# Minibinder variants against human glutathione S-transferase omega-1

The target is the GST C-terminal domain of human glutathione S-transferase omega-1.

Target sequence: DPYEKACQKMILELFSKVPSLVGSFIRSQNKEDYAGLKEEFRKEFTKLEEVLTNKKTTFFGGNSISMIDYLIWPWFERLEAMKLNECVDHTPKLKLWMAAMKEDPTVSALLTSEKDWQGFLELYL

Starting binder: MSEEKKKKAREFVLRKIKRYVKQIKAVPKDDPDYYEKREALIYVAEGKLEIYEFFLGEDPLEEFYKLL

All structures and binding outcomes here are computed predictions, and none has been checked by experiment.

## Contacts along the binder's two helices

The first mutant, A to W at position 9 in binder helix 1, ranks level with the starting design, which remains the incumbent (the best design so far). Alanine only grazes target L123, while tryptophan rests against it, but the extra nonpolar contact brings no predicted benefit.

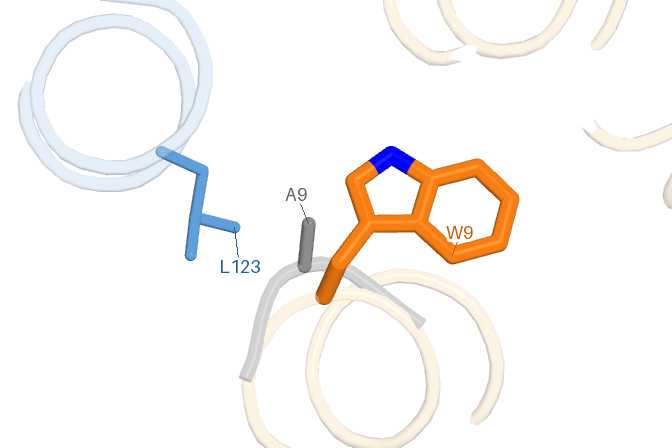
A to W at position 9 beside target L123, with the old side chain gray, the new one orange and the target blue. Only one of the repeated predictions is pictured each time, with dashes for its possible hydrogen bonds; a bond that most other predictions lack is treated as absent in the text.

In helix 2, Y to T at position 43 leaves predicted binding about the same and is not kept. Threonine retains the ring's contacts with target M67 and Y70 and adds L71, so this patch does not seem to require an aromatic partner.

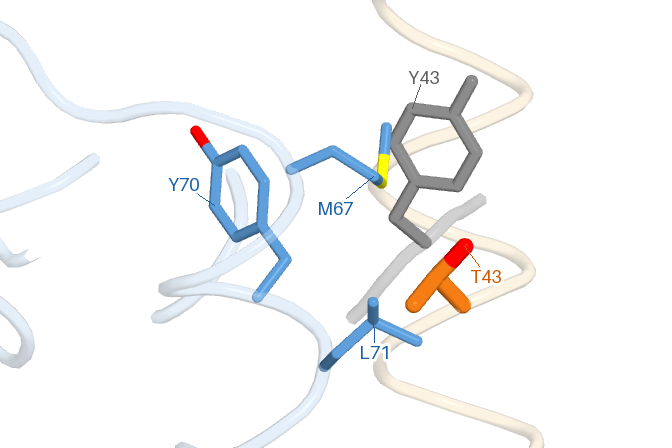
Y to T at position 43, with target M67, Y70 and L71.

L to Y at position 41 also ties with the incumbent. Leucine touches target T106 and L110, and the larger tyrosine reaches A109 too. Binder F55 meanwhile loses target V22 and W75, which may offset any gain.

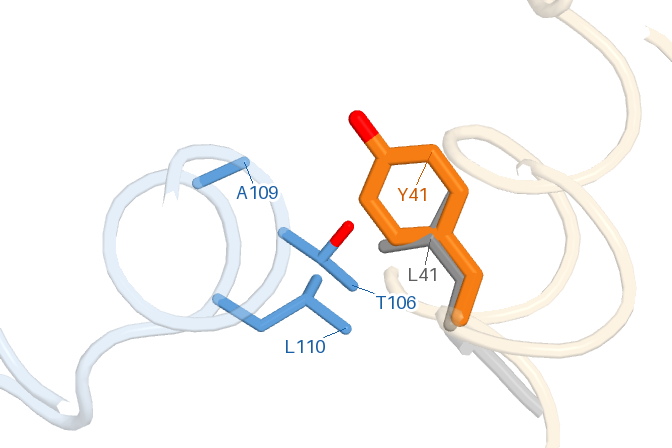
L to Y at position 41, with target T106, A109 and L110.

Substituting K to L at position 8 makes no real difference to the ranking. Both side chains lie against target L123, suggesting that the hydrocarbon stem of lysine already supplies what leucine offers.

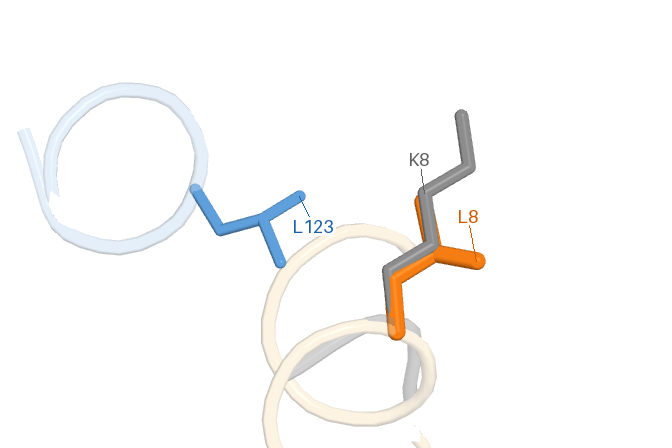
K to L at position 8, next to target L123.

F to R at position 12 is predicted to diminish binding sharply. The helix 1 phenylalanine sits against target F120 and L123. Arginine keeps F120, loses L123, touches G119, and forms a salt bridge and a backbone hydrogen bond with target D116. These polar links apparently cannot replace a ring on a hydrophobic surface, where a charge is costly to shield from water.

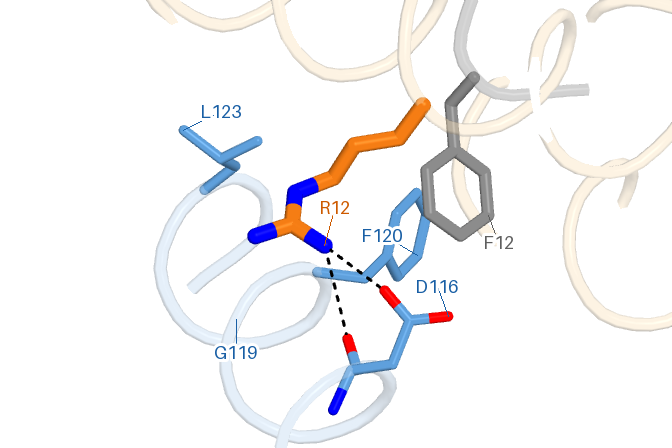
F to R at position 12, with target D116, G119, F120 and L123.

## Around target P74, R78 and L110

The mutant with I to L at position 51 ranks about the same, so the starting design still stands. Leucine preserves the contacts with target P74, W75 and R78 and adds W117. Either aliphatic shape seems to fit.

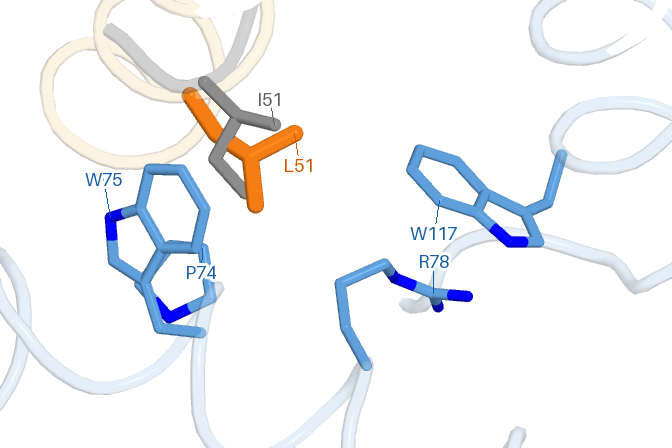
I to L at position 51, with target P74, W75, R78 and W117.

K to S at position 48 is predicted to boost binding, and this mutant becomes the incumbent. The helix 2 lysine forms a salt bridge with target E77 and hydrogen bonds with T112 and the L110 backbone, but it also brings a positive charge close to target R78. Serine gives up those bonds, stays against P74 and hydrogen bonds to R78. Relief from charge repulsion plausibly outweighs the lost interactions.

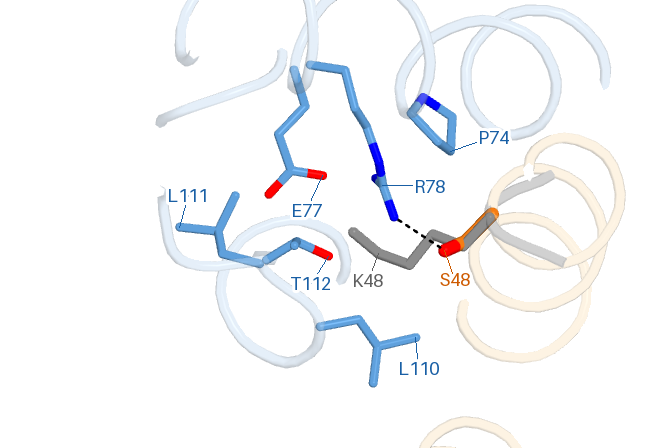
K to S at position 48, with target P74, E77, R78, L110 and T112.

With S48 in the binder, Y to F at position 20 leaves the ranking essentially unchanged. Either ring leans from helix 1 onto target L110, so the hydroxyl appears dispensable in this background. The incumbent keeps tyrosine.

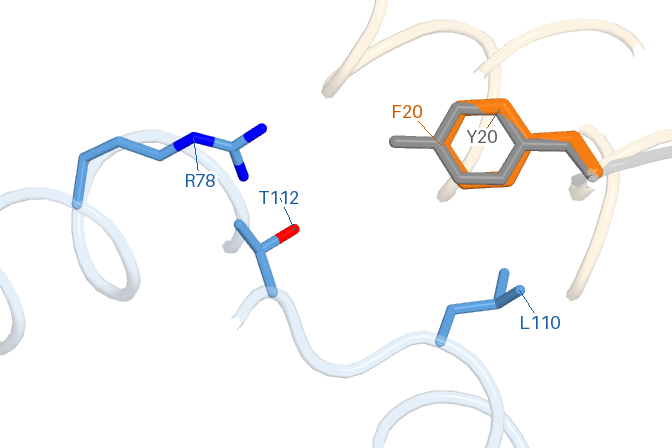
Y to F at position 20, with target R78, L110 and T112.

## The aromatic positions of helix 2

Y to M at position 43 ranks far worse than the incumbent. Methionine touches target M67 and Y70 just as tyrosine does, so the local contacts do not explain the drop. Farther off, binder R19 loses its hydrogen bond to the backbone of target A109, but the preceding mutant loses that too without penalty.

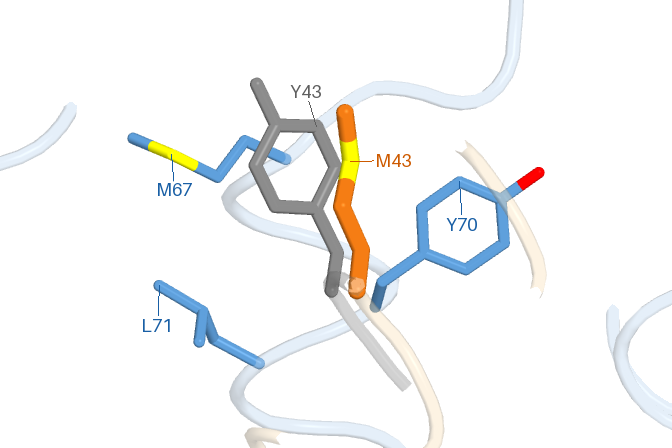
Y to M at position 43, with target M67, Y70 and L71.

Predicted binding diminishes with F to M at position 54. Near the end of helix 2, phenylalanine covers target P19, S20 and W75, whereas methionine misses S20, and neighbouring binder F55 loses target W75. A flat, rigid ring may cover this surface better than a flexible chain.

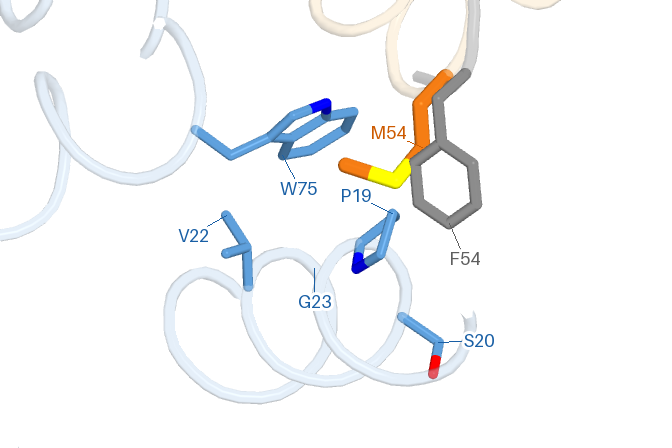
F to M at position 54, with target P19, S20 and W75.

F to Y at position 54 ranks on a par with the incumbent and is not carried forward. Tyrosine holds on to target P19 and W75 and hydrogen bonds to the S20 backbone. Together with the methionine result, this suggests that the ring matters more than an added polar bond.

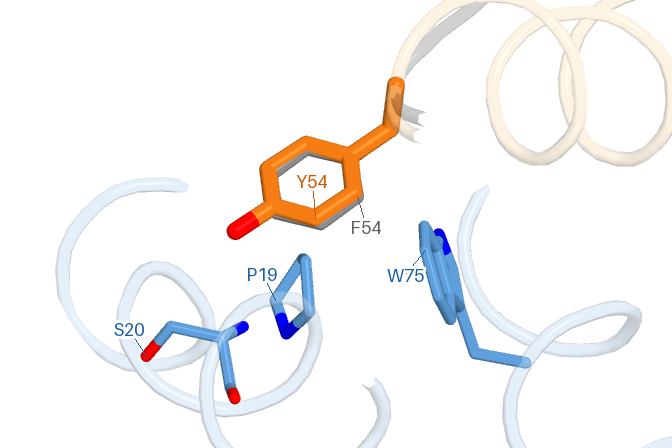
F to Y at position 54, with target P19, S20 and W75.

Y to E at position 52 is predicted to diminish binding greatly. Tyrosine both hydrogen bonds to target R78 and nestles against W117 and F120. Glutamate makes a salt bridge with R78 and still touches F120, but loses W117. The likely cost is trading an aromatic ring for a charge beside the target's own rings.

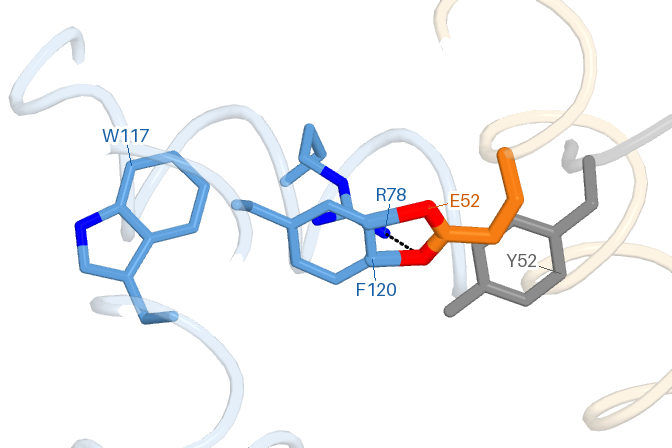
Y to E at position 52, with target R78, W117 and F120.

Y to T at position 43, now alongside binder S48, ranks about even and is again set aside. Threonine adds target L71 to M67 and Y70, while binder S48 loses its contacts with target P74 and R78. These shifts may cancel.

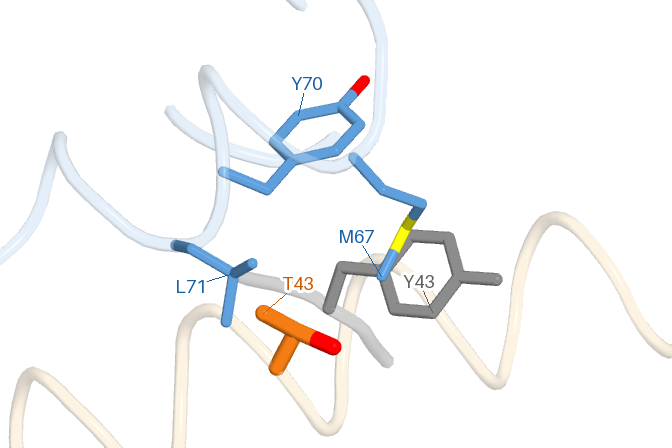
Y to T at position 43, beside target M67, Y70 and L71.

## Facing target T112, D116 and F120

The substitution F to I at position 12 ranks worse. In the incumbent, phenylalanine spans target D116 and F120, while isoleucine reaches only F120. Hydrophobicity alone seems insufficient here, and the ring's reach or flatness probably counts as well.

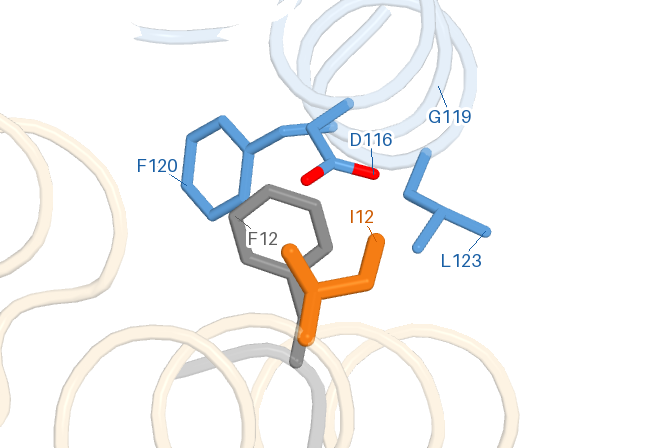
F to I at position 12, with target D116, G119, F120 and L123.

K to E at position 16 ranks better and joins S48 in the incumbent. Lysine's salt bridge with target D116 gives way to a glutamate that touches and hydrogen bonds to target T112. One turn along helix 1, binder R19 shifts its hydrogen bonding from the target's A109 backbone to T112 and the L110 backbone. This rearranged polar network may be worth more than the original ion pair.

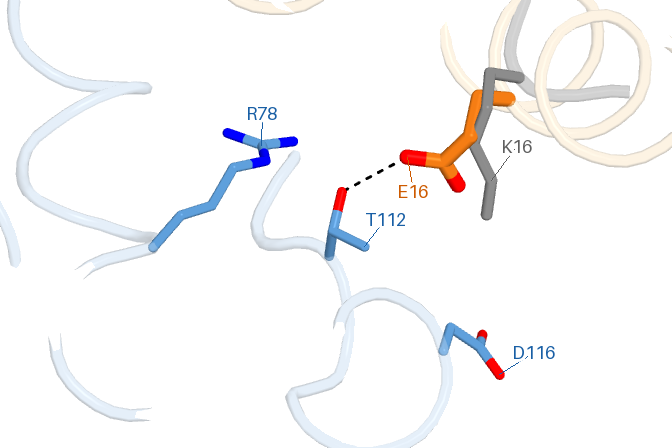
K to E at position 16, with target R78, T112 and D116.

On this new incumbent, F to K at position 12 is predicted to diminish binding. The ring's contacts with target D116 and F120 are replaced by lysine's with G119, F120 and L123, and binder E16 ends up near the like charge of target D116. Arginine, isoleucine and lysine all fall short, which points to loss of the ring as the shared cause.

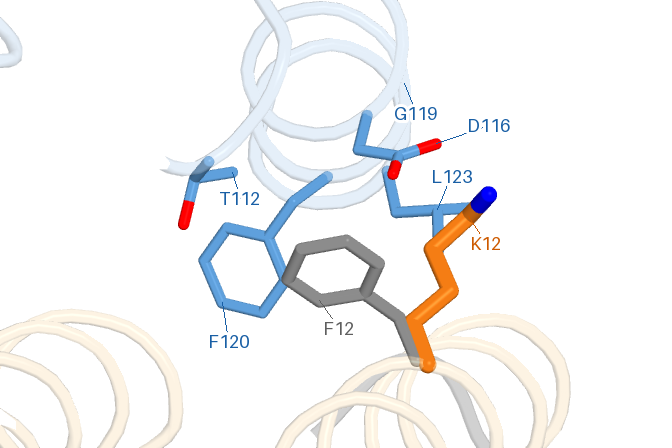
F to K at position 12, with target D116, G119, F120 and L123.

## The nonpolar patches at target Y124 and Y70

F to I at position 55 ranks worse than the incumbent. From helix 2, phenylalanine fits among target I26, W117, F120, L121 and Y124, and its backbone hydrogen bonds to Y124. Isoleucine loses both L121 and that bond, probably because it fills the hydrophobic pocket less completely.

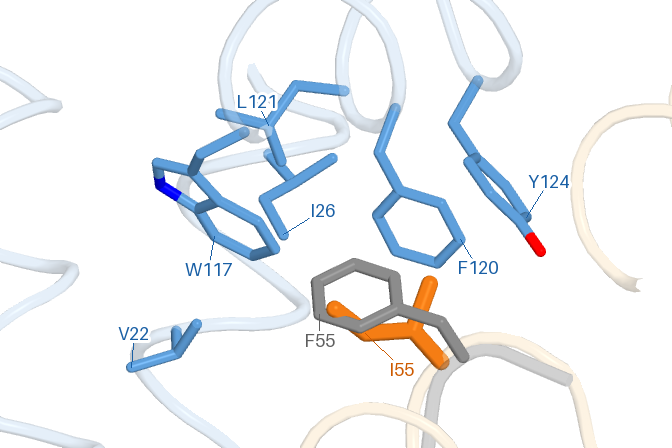
F to I at position 55, with target I26, W117, F120, L121 and Y124.

A to W at position 9, made this time with binder E16 and S48 present, is predicted to diminish binding. Alanine now already touches target F120 and Y124. Tryptophan adds W117, but binder Y52 loses target F120 and binder F12 loses target D116. Bulk that the starting design tolerates may crowd this closer fit.

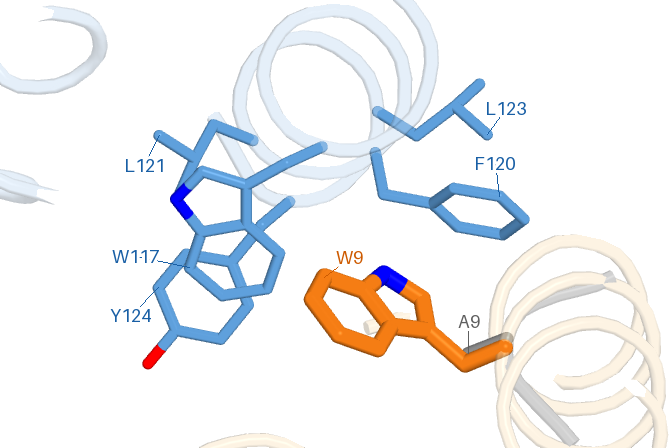
A to W at position 9, with target W117, F120 and Y124.

Y to T at position 43, on the same incumbent, is predicted to boost binding and is kept. Threonine stays against target Y70 and trades M67 for L71. Elsewhere, binder Y20 gains hydrogen bonds to target R78 and T112. Threonine also reaches L71 in the two backgrounds where it is neutral, so the benefit more likely comes from how the whole binder settles once E16 is present.

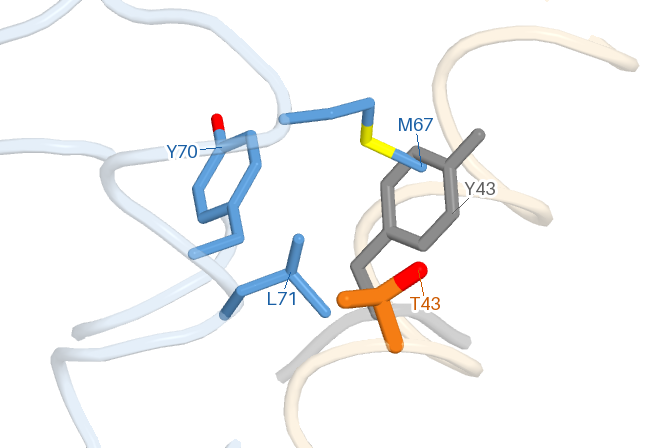
Y to T at position 43, shown with target M67, Y70 and L71.

## The whole interface

The best design combines K to E at position 16, Y to T at position 43 and K to S at position 48. It ranks far better than the start, and its interface is predicted with confidence.

Final binder: MSEEKKKKAREFVLREIKRYVKQIKAVPKDDPDYYEKREALITVAEGSLEIYEFFLGEDPLEEFYKLL

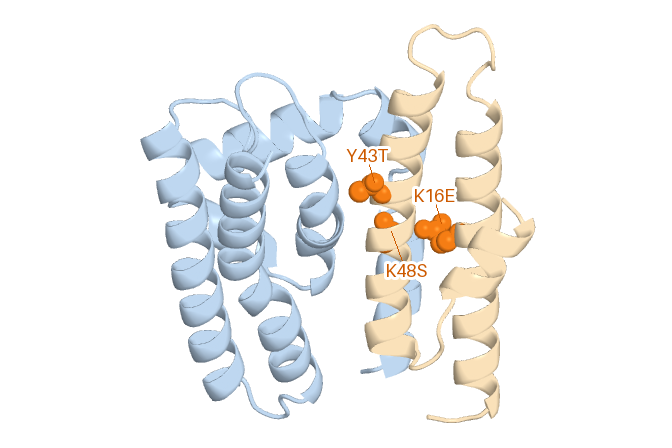
The final complex, with the target pale blue, the binder pale orange and the side chains that differ from the start as orange spheres.

The predictions favor aromatic side chains at binder positions 12, 52 and 55, gathered around target F120, with the latter two also meeting W117. They favor another ring, F or Y, at position 54. Position 51 accepts I or L against target P74 and W75, and positions 8 and 41 tolerate the alternatives tried.

Near target R78 and T112, the models prefer hydrogen bonding partners to the original lysines: a small neutral serine at binder position 48 and glutamate at 16, accompanied by binder R19, Y20 and Y52. With those in place, threonine is favored at position 43, against target Y70 and L71, and position 9 is better left as alanine.

The substitutions to avoid, by these predictions, are charged residues at positions 12 and 52 even when they form a salt bridge, nonaromatic replacements at 12, 54 and 55, methionine at 43, and tryptophan at 9 once that position lies against target F120.